The target was a Ruminococcus protein designated Immunoglobulin.

Target sequence: MSDKLIRAERETIIIYNELDDAYIIDSSVQKHIRRFDKLGYECTDTQLYDDGTVCSKSYRVPVRAISFRNPEKRKVTEEQRQAARERFAKMRAEK

Starting minibinder: SSMIRIIIRVSDPEAEELADELMERFMELLREAIETGDYEELLDAAKRINYEEYRGITVEVILE

Here is the predicted structure of the unmutated complex.
């Protein structure tokens, strides 16, 4: 890509296909790319700007590895659900 | 549904931290939806985020 993406063009796309046992993630959001690299997700493609800096990366992530929680823990306690709701409400209040 | 796409767009640098938290939450919601076969909470969450009109963030969920 010859010009850097403007902020309005930056996105993270998470794709799940029932025929696969993995997610495909494409991201041009630099913070998300750094996080996925830190988590050790398998990078399957890298797009660079003309100056050699990263524009976007694609990843393949096994379904079992997507969550920060153990995937065998299928229950979300009411306390965890309430904490998530409060976190989103706090973000909304800061808007 | 044979394919699910979640698109998180970030248009304001002040929104990057919120976008990161939303990315985490939507990945959790997607995992739960795949495990249960129930996409209602995932879809409702995306509608709520867009209705709230958080500055510099949109979330789209597409079921195909």

All structures and binding outcomes described here were computed, and none was measured.

## Mutant 1

Within the binder, changing isoleucine 8 to asparagine and glutamate 32 to glycine greatly decreased predicted affinity. Ile8, in the binder's first strand, had shared a backbone hydrogen bond with target Thr12, while Glu32 had no steady partner. The mutant could not be placed reliably on the target. Asparagine suits strands poorly and glycine loosens helices, so either may have undermined the fold.

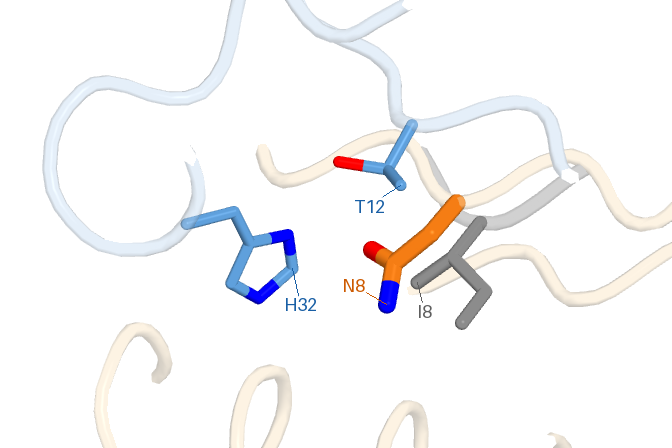
Isoleucine 8 (gray) to asparagine (orange), overlaid on the earlier pose beside target Thr12 and His32 (blue). The close-ups each come from a single predicted structure, whose polar contacts are dashed; the description keeps to bonds found in a majority of the models.

## Mutant 2

Isoleucine 6 to histidine, with methionine 27 to tyrosine, sent predicted affinity sharply down. Both original residues had engaged target Ile14, Ile6 through its backbone and Met27 by packing. No dependable binding mode remained, perhaps because bulkier, more polar rings fitted this hydrophobic surface badly.

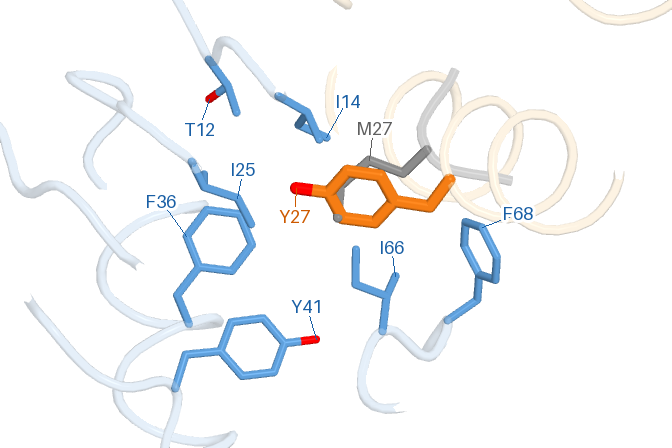
Methionine 27 to tyrosine, near target Ile14, Phe36 and Tyr41.

## Mutant 3

The variant carrying valine 10 to glutamate and leucine 18 to asparagine was a weaker predicted binder than the incumbent, the best design so far. Val10 had hydrogen-bonded to the backbone of target Arg10 and rested against target Val29, while Leu18 met target Met91. The polar replacements lost these contacts, the binder shifted, and salt bridges to target Arg35 and Arg87 broke.

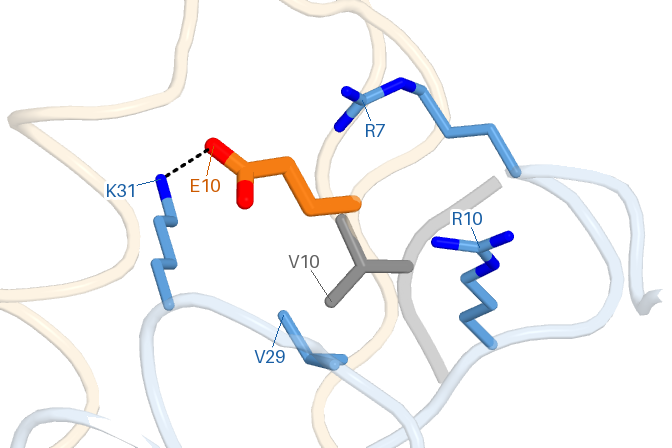
Valine 10 to glutamate, near target Arg7, Arg10 and Val29.

## Mutant 4

Changing methionine 3 to asparagine and glutamate 35 to arginine lowered the computed affinity. Met3 had covered target Ile15, whereas the shorter, polar Asn3 only grazed target Tyr16 and Asn17. Contacts with target Arg92 also lapsed. Binder position 35 had no steady partner in either form, making the lost hydrophobic packing the likelier cause.

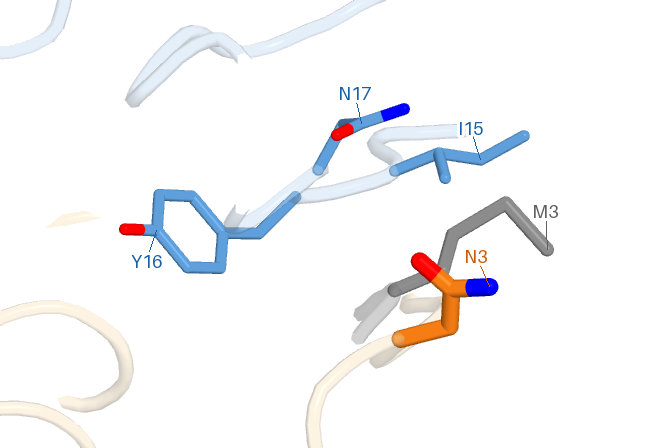
Methionine 3 to asparagine, beside target Ile15, Tyr16 and Asn17.

## Mutant 5

With isoleucine 4 to phenylalanine and isoleucine 34 to methionine, predicted affinity fell steeply. Both isoleucines had leaned on target Tyr16, and Ile34 also on target Tyr23. The mutant found no convincing pose, suggesting that the space around Tyr16 could not accept one or both longer side chains.

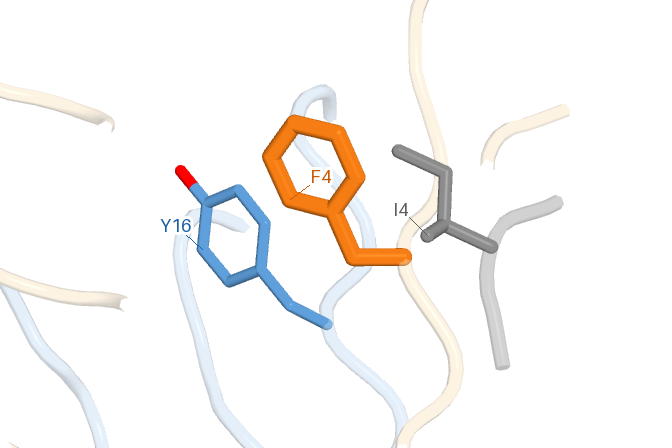
Isoleucine 4 to phenylalanine, beside target Tyr16.

## Mutant 6

A variant combining arginine 5 to glutamate, aspartate 20 to glutamine and isoleucine 34 to leucine was predicted to bind about as well as the incumbent, which stayed. Gln20 traded a salt bridge with target Arg35 for packing against it and a backbone hydrogen bond with target His32. Glu5 kept target Ile15 but lost Ile13, and Leu34 kept target Tyr16 but lost Tyr23. Gains and losses apparently balanced.

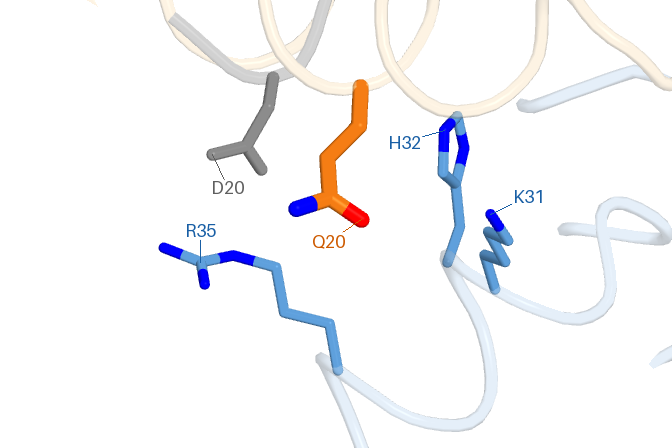
Aspartate 20 to glutamine, near target Lys31, His32 and Arg35.

## Mutant 7

Changing leucine 18 to alanine and leucine 30 to aspartate greatly reduced the binder's expected affinity. The leucines had packed against target Met91 and Tyr23, respectively, and without them the complex became uncertain. Alanine offers little surface, and aspartate probably put a costly charge against an aromatic ring.

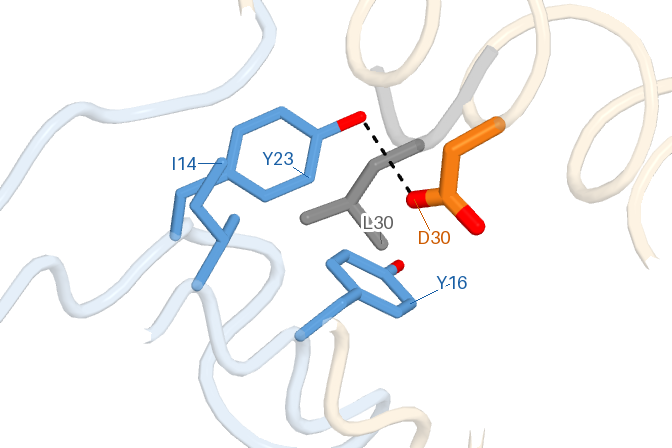
Leucine 30 to aspartate, near target Ile14, Tyr16 and Tyr23.

## Mutant 8

Isoleucine 4 to valine, with isoleucine 49 to leucine, moved predicted affinity up, and this mutant became the incumbent. Val4 kept the backbone hydrogen bond to target Tyr16 with less packing, and Leu49 lost a faint contact with target Phe88. Elsewhere, binder Glu16 gained a salt bridge to target Arg10 and packing on Val29, while the bridge to target Arg87 disappeared. The local contacts did not explain the gain.

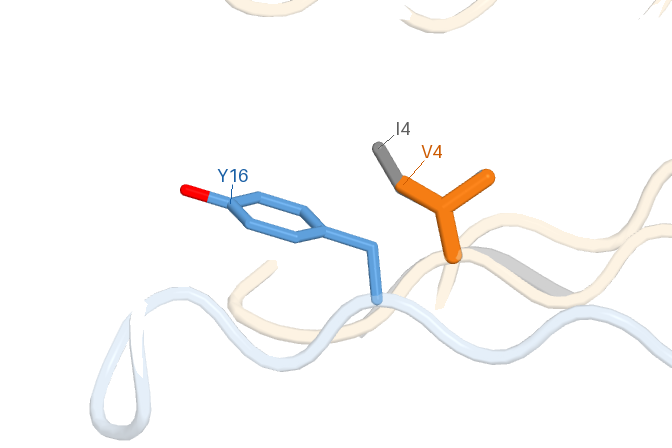
Isoleucine 4 to valine beside target Tyr16, with the old binder overlaid on the new pose.

## Mutant 9

As a variant of the new incumbent, methionine 3 to alanine with alanine 19 to glutamine was a far weaker predicted binder. Met3 had packed against target Ile15, and Ala19 had made a backbone hydrogen bond with target His32. No reliable pose survived. Shortening the first side chain may have uncovered Ile15, while lengthening the second may have crowded His32.

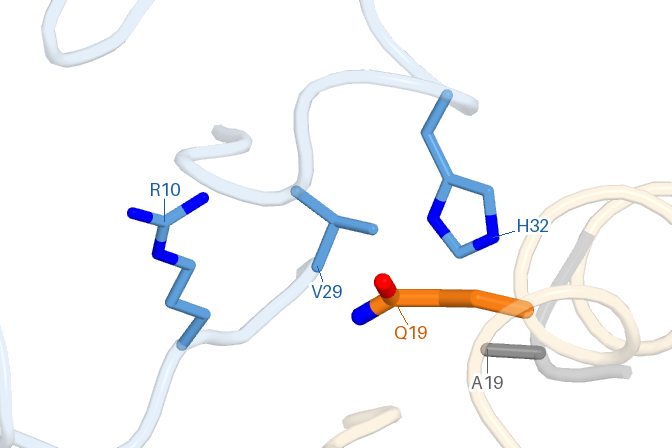
Alanine 19 to glutamine, overlaid on the earlier pose near target Arg10, Val29 and His32.

## Mutant 10

Changing serine 11 to aspartate and glutamate 32 to phenylalanine cut the modelled affinity severely. Binder residue 11 moved from target Glu9 to Ala8, and Phe32 merely brushed target Val76 and Arg81. In the shifted pose, binder Glu16 exchanged target Arg10 and Val29 for Arg7, and binder Ala19 lost its bond to target His32. The new contacts evidently failed to compensate.

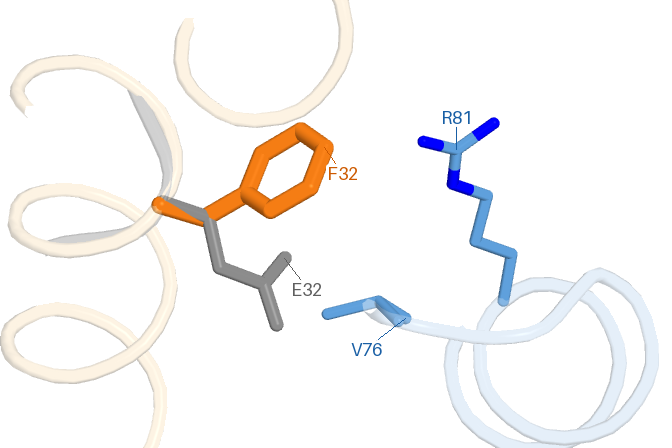
Glutamate 32 to phenylalanine near target Val76 and Arg81, overlaid in the new pose.

## Mutant 11

Isoleucine 8 to methionine, valine 10 to threonine and glutamate 16 to glutamine together drove predicted affinity far down. Ile8 and Val10 had paired with the target backbone at Thr12 and Arg10, and Glu16 had formed a salt bridge with Arg10. The binder no longer docked convincingly. Weaker strand preference, a hydroxyl beside target Val29 and the lost charge could each have contributed.

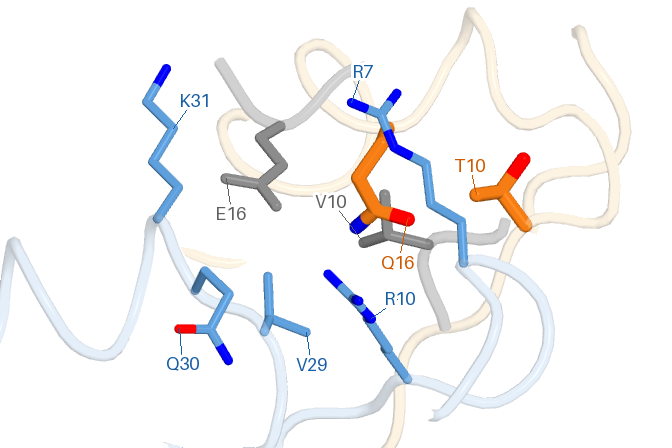
Glutamate 16 to glutamine and valine 10 to threonine, near target Arg10, Val29 and Lys31.

## Mutant 12

The variant with glutamate 24 to methionine and glutamate 28 to arginine was a stronger predicted binder and replaced the incumbent. Met24 packed against target Arg35, where Glu24 had formed a salt bridge. Arginine has a hydrocarbon stem that methionine can cover, and binder Asp20 was already available to meet its charge. Position 28 made no steady contact before or after, although an indirect contribution remained possible.

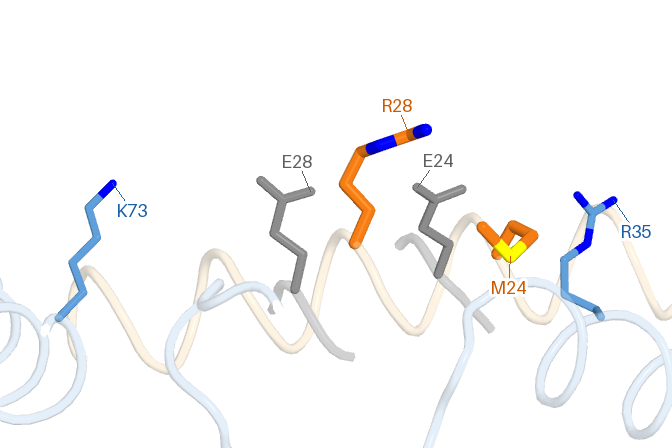
Glutamate 24 to methionine and glutamate 28 to arginine, with target Arg35 and Lys73.

## Mutant 13

Changing arginine 9 to glutamine and isoleucine 34 to valine scarcely altered predicted affinity, and neither was kept. Gln9 gave up the salt bridge to target Glu11, and Val34 reached target Tyr16 but not Tyr23. Either these contacts were dispensable, or new packing between binder Arg31 and target Ile66 offset their loss.

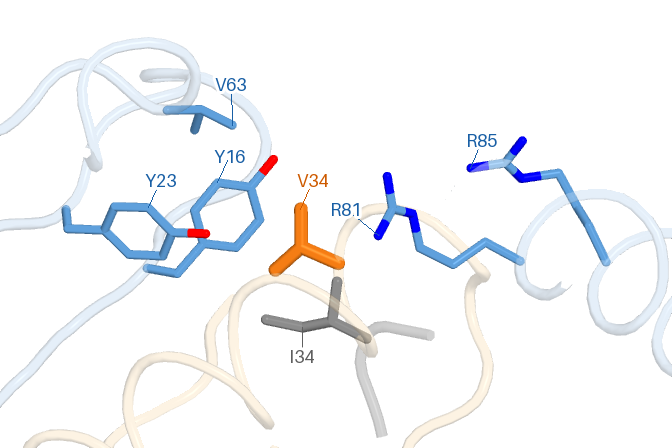
Isoleucine 34 to valine, near target Tyr16, Tyr23 and Val63.

## Mutant 14

For valine 4 to isoleucine with glutamate 14 to aspartate, predicted affinity was flat, and the incumbent stood. Here both residues at position 4 bonded to and packed against target Tyr16, while binder position 14 had no steady partner. This reversion suggested that valine alone might not account for the gain in mutant 8.

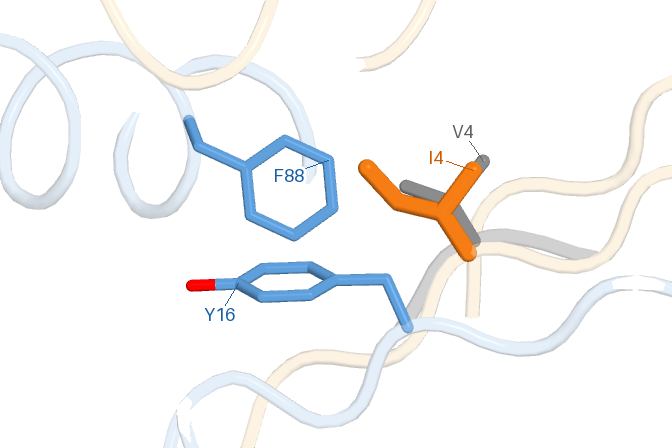
Valine 4 to isoleucine with target Tyr16 and Phe88, overlaid in the new pose.

## Mutant 15

Combining valine 4 to isoleucine, isoleucine 34 to leucine and threonine 36 to serine gave a weaker predicted binder than the incumbent. Ile4 preserved the contacts with target Tyr16, but Leu34 lost target Tyr23 and Ser36 lost target Phe88. The first two substitutions had been tolerated in separate mutants, so suspicion fell on threonine's missing methyl group or on the combination.

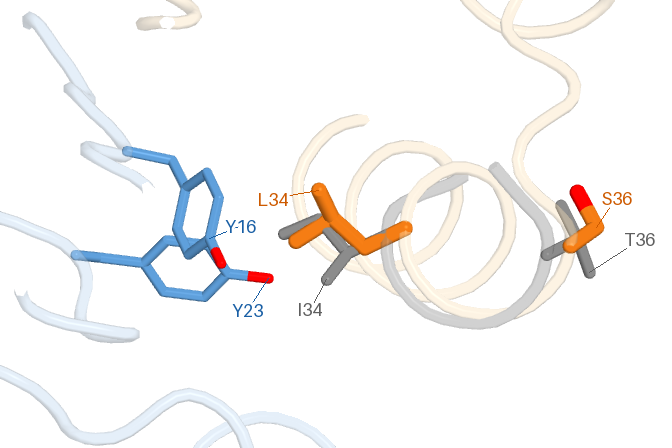
Isoleucine 34 to leucine and threonine 36 to serine with target Tyr16 and Tyr23, overlaid in the new pose.

## Mutant 16

Changing glutamate 35 to glutamine and aspartate 38 to leucine left computed affinity about the same, and the incumbent remained. A glancing contact with target Arg85 and a salt bridge to target Arg92 disappeared. New backbone hydrogen bonds with target Tyr23, and packing of binder Arg28 against target Phe68, may have made up the difference.

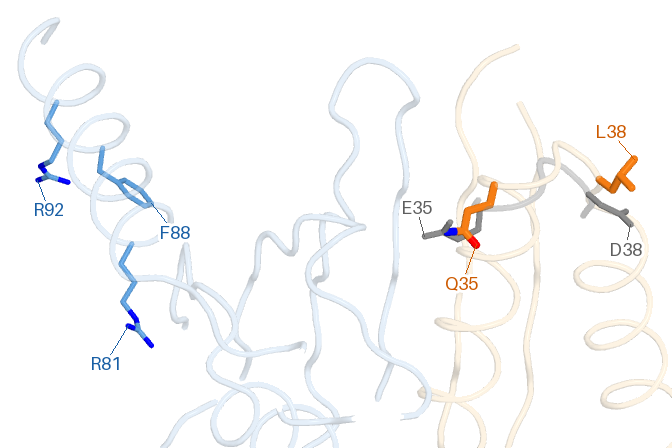
Aspartate 38 to leucine and glutamate 35 to glutamine, near target Arg81, Phe88 and Arg92.

## Mutant 17

With leucine 22 to isoleucine, arginine 25 to tyrosine and methionine 27 to leucine, predicted affinity went up, and all three were kept. Leu27 retained target Ile14 and Tyr23 but released Tyr41, while binder Leu30 gained target Tyr16. The less flexible leucine may have seated the helix better. Positions 22 and 25 made no steady target contact in either form, but could have acted through the fold.

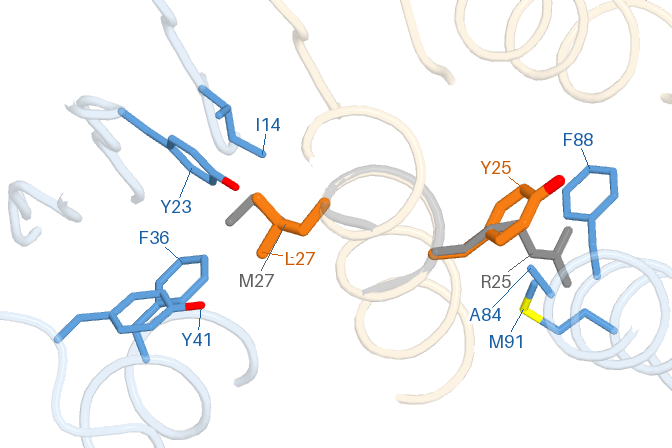
Methionine 27 to leucine and arginine 25 to tyrosine with target Ile14, Tyr23, Tyr41 and Phe88, overlaid in the new pose.

## The resulting design

Mutant 17, which inherited the substitutions of mutants 8 and 12, was the best overall and was predicted to bind far better than the starting design.

Final sequence: SSMVRIIIRVSDPEAEELADEIMMYFLRLLREAIETGDYEELLDAAKRLNYEEYRGITVEVILE

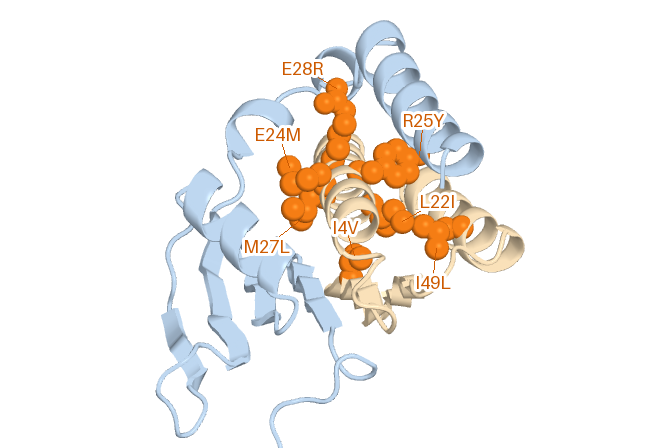
The final complex, with the target pale blue, the binder pale orange and the substituted side chains as orange spheres.

The predictions favored a binder strand, residues 2 to 10, paired with the target backbone from Glu18 to Arg10. They preferred isoleucine or valine at positions 4, 6, 8 and 10, and methionine at 3 over target Ile15.

On the binder's first helix, they favored a small Ala19 near target His32, Asp20 and Met24 at target Arg35, and aliphatic residues at 27, 30 and 34 against target Ile14, Tyr16 and Tyr23. Binder Leu18, Leu49, Glu52 and Tyr54 completed the interface along target Phe88, Met91 and Arg92. Several individual salt bridges appeared expendable.

The predictions disfavored polar residues at binder positions 3, 6, 8, 10 and 30, aromatic rings at 4 and 27, and added bulk at 19. Because every mutant combined substitutions, each of these positional preferences remained an inference.